# Shaping a nanobody to a methionine patch on thioredoxin

A loop methionine, with a second methionine right beside it, is the most distinctive residue of this site on thioredoxin, a small redox protein. Nearby lie a helical stretch and a loop leading into a pair of cysteines. The binder is a 124-residue nanobody.

Target sequence: MRIEILGTGCPKCKKLEENAVKAVEELEHVEVVKVEDMDKILSYGVMMTPALAIDGKVVSSGKVADVEEIEKLIERAKKWGRGRN

Starting nanobody: QVQLVESGGGLVQAGGSLTLSCVASGRTDSIYAMGWFRQAPGKEREFVAAIKWSDGTTNYADSVKGRFTISRDDAKNTVYLQMNSLKPEETAVYYCAALDLLKYGGYDEEEDYWGQGTQVTVSS

Predicted structure:
Amino acid sequence: MRIEILGTGCPKCKKLEENAVKAVEELEHVEVVKVEDMDKILSYGVMMTPALAIDGKVVSSGKVADVEEIEKLIERAKKWGRGRN
Amino acid sequence: QVQLVESGGGLVQAGGSLTLSCVASGRTDSIYAMGWFRQAPGKEREFVAAIKWSDGTTNYADSVKGRFTISRDDAKNTVYLQMNSLKPEETAVYYCAALDLLKYGGYDEEEDYWGQGTQVTVSS
Repeated sequence: MRIEILGTGCPKCKKLEENAVKAVEELEHVEVVKVEDMDKILSYGVMMTPALAIDGKVVSSGKVADVEEIEKLIERAKKWGRGRN
Repeated sequence: QVQLVESGGGLVQAGGSLTLSCVASGRTDSIYAMGWFRQAPGKEREFVAAIKWSDGTTNYADSVKGRFTISRDDAKNTVYLQMNSLKPEETAVYYCAALDLLKYGGYDEEEDYWGQGTQVTVSS
């Protein structure tokens, strides 16, 4: 699982990154990566930073999701990966 | 500080067309991209389309691909949204937005990088 923090290194972007790191602290096989390239951010359809993407899907934008919210977003994303076959 | 002014909204029959305009003024030299969001009554504001200022790269919401076209006029700091084959469910206030290269902290509340909006009403 790859969590992407979309933003240019602003205070809100740093706070979102901190919250994401805490949310995944006890999880295995989860990486948190910063995306600061504006072209890449725009390619996600994001015009409001900070944003959070999980496995390439934007799940939050224009706000600083707290740790609990990020944990819920991660749980929903695990359901994508387990499939609805 | 950037000021955004939308125009071109109005009433149109389903299947009809409208062109929206947005003019940016003030401190526009750091604008990276401009775009459109919309908000229907009782719904959250949703992304419609964006255009990168430097090279014209476009992004569209899936719901409007093939029907809406975003374009720009560099000389006038203006972005256009051509809306074709309009559906009644596309009735909303359409907002212009700007993405700034130098902005720290992303967008603040509503007043920083949104226009006042222009009403589009699509009748059946």

Every structure and outcome here is computed, and none has been tested by experiment. Numbering runs sequentially along each chain, without an antibody numbering scheme. Each design adds mutations to the reference, the best design so far, and they are carried forward only if it becomes the new reference.

## 1. A50→F, E110→L, D112→Y

These mutations, one in CDR2 and two in CDR3, go into a starting nanobody with no reliable placement, so the old contacts are unknown. The calculation favors the design, which becomes the reference.

F50 lies against target L42, G45 and M47, and L110 against T8 and M38. Y112 rests on M48 and hydrogen-bonds to the M47 backbone and to T49, backbone included. Trading a small residue and two acids for larger, greasier ones plausibly suits this methionine-rich surface, though no single mutation can claim the gain.

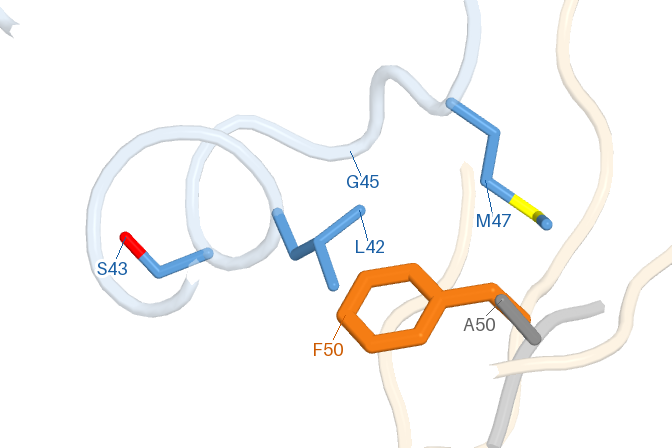
A50→F beside target L42, S43, G45 and M47, with the old side chain gray, the new one orange and the target's residues blue. The close-ups each come from a single predicted structure, whose polar contacts are dashed; the discussion ignores those that don't recur across predictions.

## 2. Y32→R, A98→F

In CDR1, Y32 contacts target M38 and L42 and hydrogen-bonds to D39; in CDR3, A98 just grazes M47. The modelled interaction gets stronger, giving a new reference.

Both new side chains touch the target only lightly. The gains appear elsewhere: binder A33 reaches L42, while K52 meets D39 and hydrogen-bonds to S43. The pair may let neighboring residues seat better.

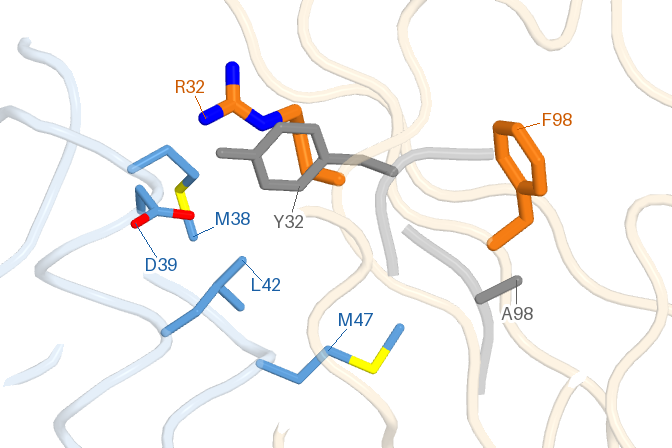
Y32→R and A98→F with target M38, D39, L42 and M47.

## 3. Y104→V, Y107→H

Of these CDR3 tyrosines, Y104 has no lasting target contact, while Y107 covers G9, C10 and P11. The result is a better predicted binder and takes over as reference.

Neither replacement holds a contact, although binder K52 gains a hydrogen bond to the D39 backbone. The contacts hardly explain the improvement.

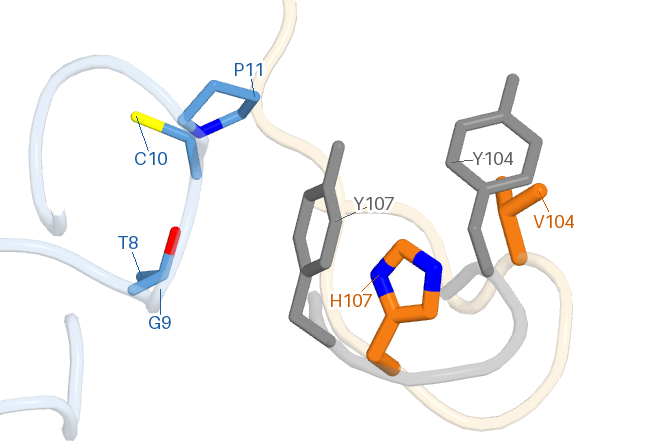
Y107→H and Y104→V with target T8, G9, C10 and P11.

## 4. A33→T, F98→M

A33 in CDR1 sits against target L42 and M47, and F98 brushes M47. The calculation strongly disfavors the pair, so the reference stands.

No dependable pose emerges. Threonine's branch may crowd a space that fits alanine, but losing the ring at 98 could matter too.

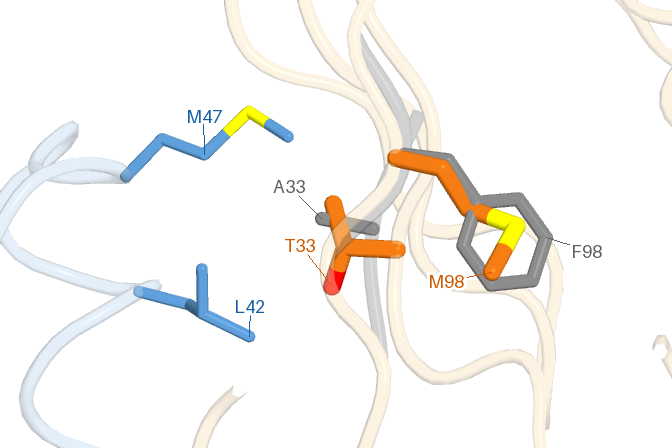
A33→T and F98→M with target L42 and M47.

## 5. N59→I, D108→E

N59 in CDR2 contacts target G45, and D108 in CDR3 skims T8. These mutations are predicted to diminish binding sharply and are dropped.

The nanobody can no longer be placed with confidence, which such modest contacts do not readily explain.

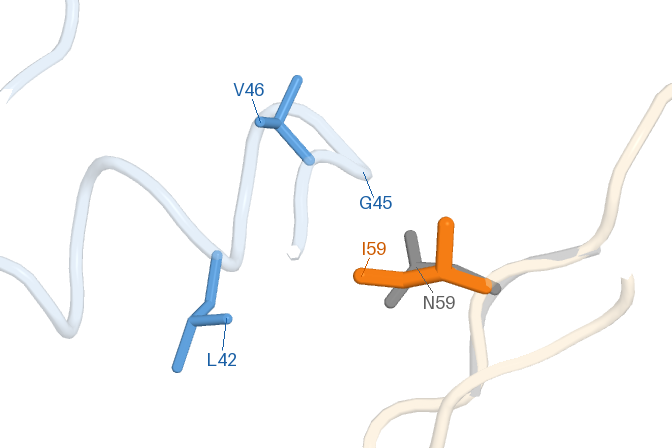
N59→I, laid onto the earlier design's pose, with target L42, G45 and V46.

## 6. A33→D, F50→S, F98→W

A33 touches target L42 and M47, F50 spans L42, G45, V46 and M47, and F98 is at the edge of M47. This is a much poorer predicted binder, and it is set aside.

Its placement is uncertain. A carboxylate against hydrophobic residues and the loss of F50's broad ring are both likely costs, and tryptophan may add crowding.

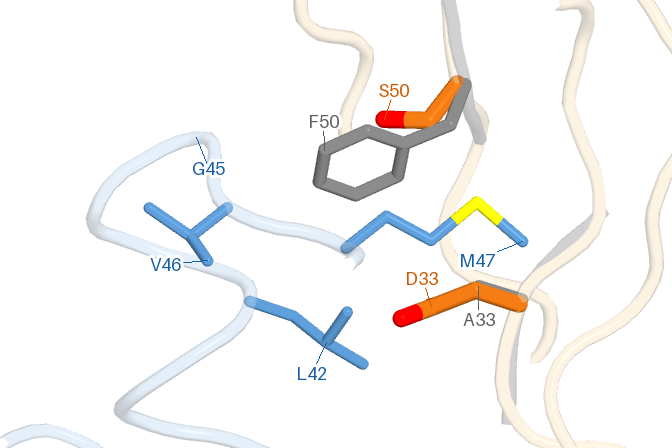
F50→S and A33→D, laid onto the earlier design's pose, with target L42, G45, V46 and M47.

## 7. S54→E, L99→F, D108→I

S54 in CDR2 hydrogen-bonds to target D39, L99 in CDR3 lies against M38 and M47, and D108 grazes T8. The modelled interaction gets far weaker, leaving the reference unchanged.

No convincing complex forms. Glutamate would put a negative charge beside D39, and phenylalanine may fit poorly between the methionines.

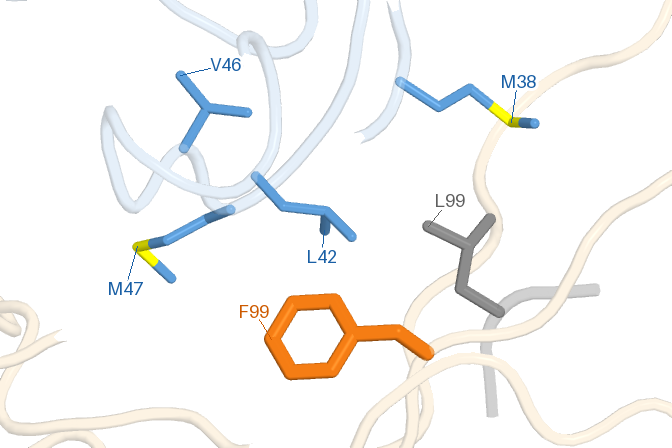
L99→F with target M38, L42, V46 and M47.

## 8. L99→I, Y112→K

L99 contacts target M38 and M47, while Y112 rests on M48 and hydrogen-bonds to the M47 and T49 backbone. The design is heavily disfavored by the calculation and discarded.

The pose becomes unreliable. Flexible, charged lysine is probably a poor substitute for a ring that both covers methionine and positions a hydroxyl, though isoleucine may share the blame.

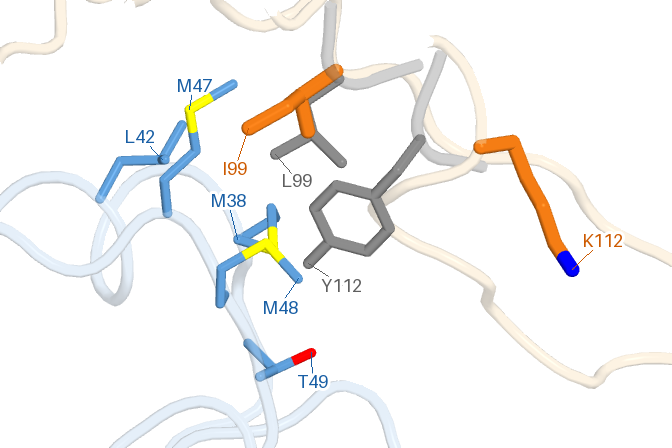
Y112→K and L99→I, laid onto the earlier design's pose, with target M38, L42, M47, M48 and T49.

## 9. N59→H, H107→R

N59 touches target G45, and H107 has no persistent partner. Together the mutations are predicted to boost binding, and the reference now includes both.

H59 contacts S43 as well as G45, and R107 just reaches G9. Both seem to extend the rim of the interface.

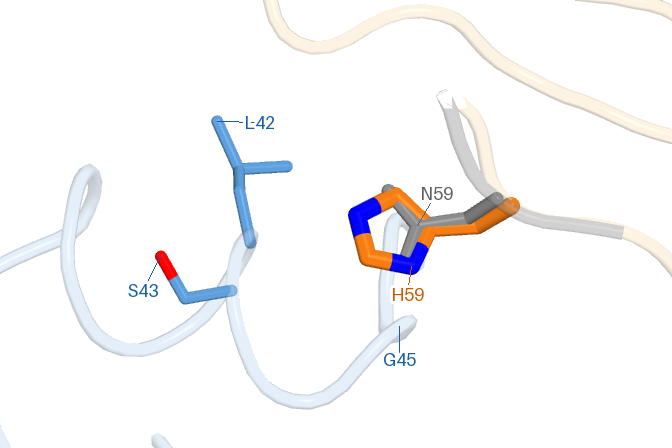
N59→H with target L42, S43 and G45.

## 10. F98→Y, L99→N

F98 brushes target M47, and L99 now leans on M38. Predicted binding diminishes greatly, so neither mutation is kept.

The nanobody shifts, with both new residues only skimming M47. The hydrogen bonds from binder S54 to D39 and from Y112 to the M47 backbone disappear. Added polarity probably suits this hydrophobic region badly.

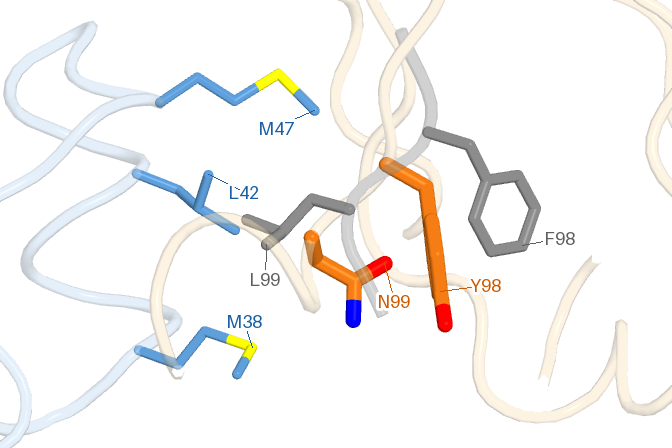
L99→N and F98→Y with target M38, L42 and M47.

## 11. K103→R, L110→E

In CDR3, K103 makes no sustained contact, while L110 lies against target T8 and M38. The design is favored by the calculation and replaces the reference.

R103 also stays clear of the target. E110, the starting residue restored, keeps leucine's contacts and adds hydrogen bonds to T49 and to T8, including its backbone. Binder R32 settles against M38 and the D108 backbone bonds to T8, although K52 loses a salt bridge to D39. Glutamate likely fits because its stem can lie along methionine while its tip satisfies the threonines.

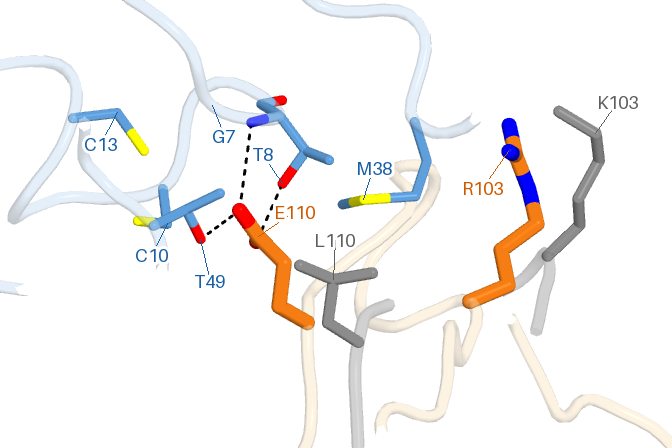
L110→E and K103→R with target G7, T8, C10, C13, M38 and T49.

## 12. F50→I, K52→R

F50 covers target L42, G45, V46 and M47. K52, also in CDR2, lies along D39 and L42 and hydrogen-bonds to the D39 backbone. A far poorer predicted binder results, and the reference holds.

R52 reproduces lysine's contacts, but I50 retains only M47. Binder L99 gains contact with M47 while A33 loses it. The shrunken footprint at 50 is the likelier cause.

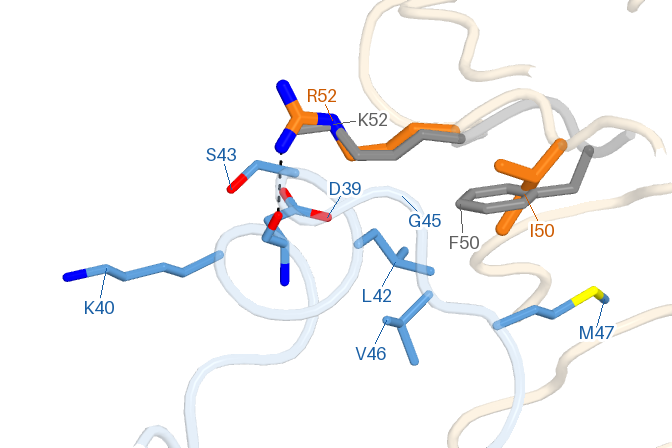
F50→I and K52→R with target D39, K40, L42, S43, G45, V46 and M47.

## 13. R32→Y, Y112→F

R32 contacts target M38; Y112 sits on M48 and hydrogen-bonds to M47 and T49. The modelled interaction weakens drastically, and both mutations are abandoned.

No trustworthy pose remains. Since Y32 was compatible with a pose in design 1, suspicion falls on removing the Y112 hydroxyl that ties into the target loop.

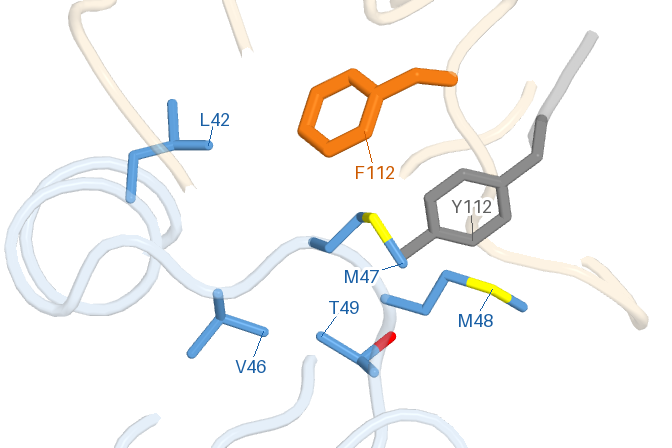
Y112→F with target L42, V46, M47, M48 and T49.

## 14. E109→D, E110→D

In CDR3, E109 grazes target T8, while E110 hydrogen-bonds to T8 and T49 and touches M38. Shortening both is strongly disfavored by the calculation, so the glutamates stay.

D109 loses touch, and D110 keeps only a hydrogen bond to T8. Binder A33 and L101 leave M47 and M38, respectively. K52 regains links to D39 and S43, and R107 moves away from the like-charged K14, but this does not compensate. Aspartate appears too short to bridge the threonines.

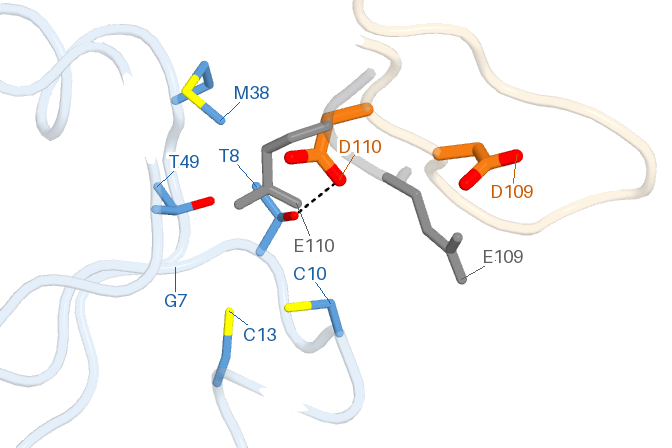
E110→D and E109→D with target G7, T8, C10, C13, M38 and T49.

## 15. A33→Y, R107→N

A33 nestles against target L42 and M47, and R107 hydrogen-bonds to the G9 backbone, close to K14. The pair is predicted to diminish binding severely and goes no further.

The complex is left ill-defined. As with threonine and aspartate, anything larger than alanine may overfill position 33, although asparagine could also forfeit the bond to G9.

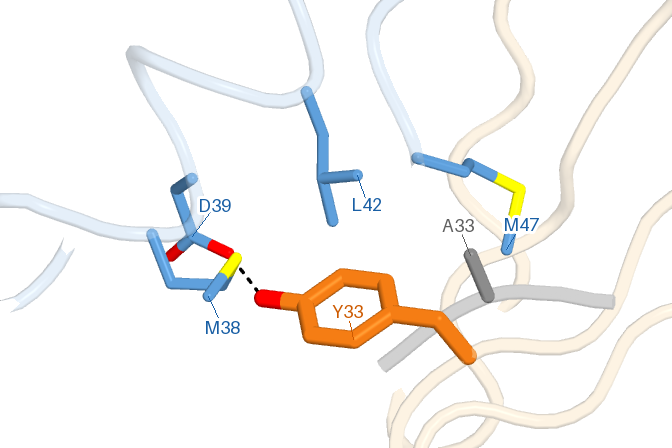
A33→Y with target M38, D39, L42 and M47.

## 16. K52→H, Y112→W

K52 reaches target L42 and D39, including its backbone, and Y112 engages M47, M48 and T49. This design is a much poorer predicted binder and is not retained.

Again there is no reliable placement. Tryptophan, like lysine and phenylalanine, lacks tyrosine's hydroxyl, and histidine may lack the reach of K52.

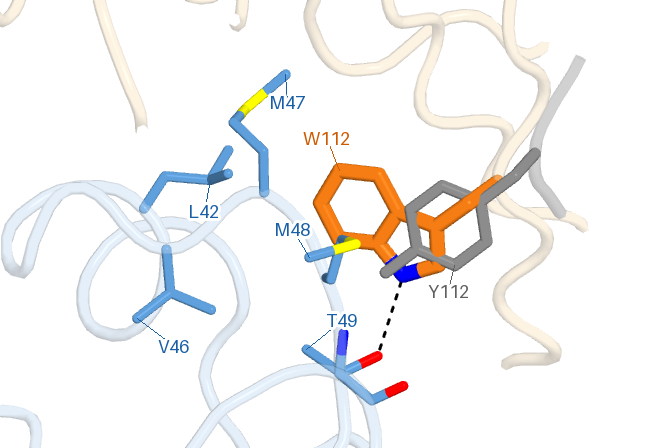
Y112→W with target L42, V46, M47, M48 and T49.

## 17. K52→T, L99→I, R107→H

K52 bonds to the backbone of target D39 and touches L42, L99 skims M38, L42 and M47, and R107 bonds to G9 near K14. The modelled interaction gets much weaker, and the reference remains.

T52 keeps only L42, I99 contacts M47, and H107 loses contact. Binder H59 gains a bond to the L42 backbone, but A33 leaves M47 and S54 releases D39. The shorter side chains at 52 and 107 probably loosen both flanks.

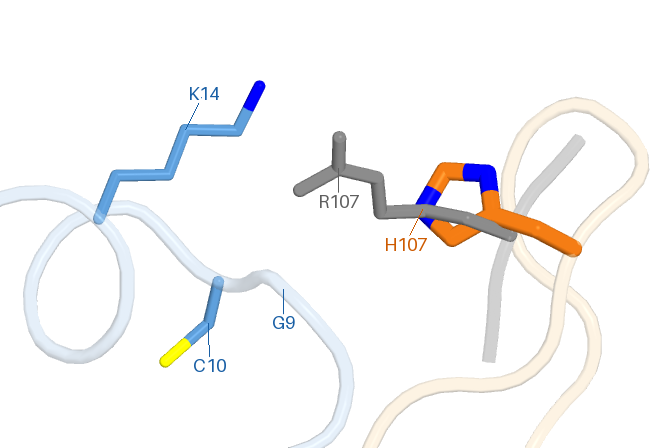
R107→H with target G9, C10 and K14.

## 18. F50→L, H59→Y, E109→Y

F50 spans target L42, G45, V46 and M47, H59 contacts S43 and G45, and E109 brushes T8. The calculation disfavors the design, less severely than the earlier losses, and it is dropped.

L50 gives up L42, which Y59 picks up, while Y109 still just grazes T8. Binder K52 gains a bond to S43, and A33 loses M47. Leucine preserves more of phenylalanine's footprint than isoleucine did, which may explain the milder loss.

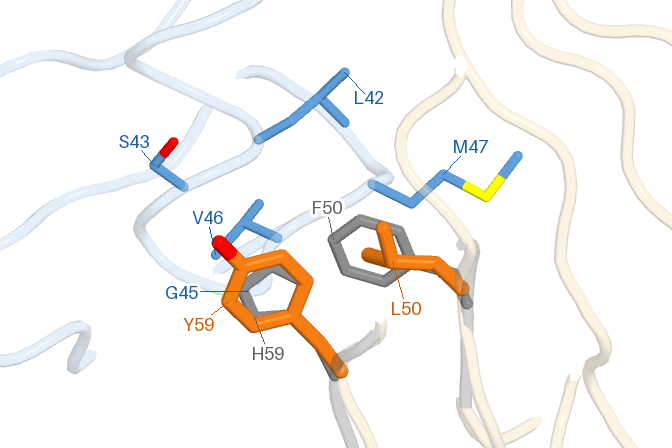
F50→L and H59→Y with target L42, S43, G45, V46 and M47.

## The resulting nanobody

Design 11 is the best overall, a far better predicted binder than the start, with a confidently modelled interface. It carries Y32→R, A50→F, N59→H, A98→F, K103→R, Y104→V, Y107→R and D112→Y.

Final sequence: QVQLVESGGGLVQAGGSLTLSCVASGRTDSIRAMGWFRQAPGKEREFVAFIKWSDGTTHYADSVKGRFTISRDDAKNTVYLQMNSLKPEETAVYYCAFLDLLRVGGRDEEEYYWGQGTQVTVSS

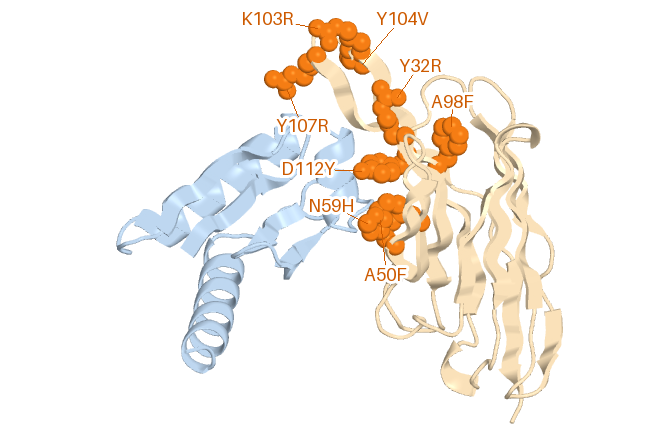
The whole final complex, with the target pale blue, the binder pale orange and side chains that differ from the start as orange spheres.

## What this target wants

Mutations always came in groups, so preferences at single positions are inferences. The predictions favor a hydrophobic center over target L42, M47 and M48: a broad phenylalanine at binder position 50 and a small alanine at 33, supported by A97 and framework residues F37 and W114. Binder R32 and L101 cover target M38.

Around that center, they favor precisely placed hydrogen bonds. Position 112 calls for tyrosine, for its ring and hydroxyl, and 110 for glutamate, long enough to reach target T8 and T49. Binder K52 and S54 hold target D39, while H59 and R107 line the rim at S43, G45 and G9.

The calculations argue against enlarging 33, shrinking 50, shortening 52 or 110, replacing Y112, adding polarity at 98 and 99, or placing an acid beside target D39.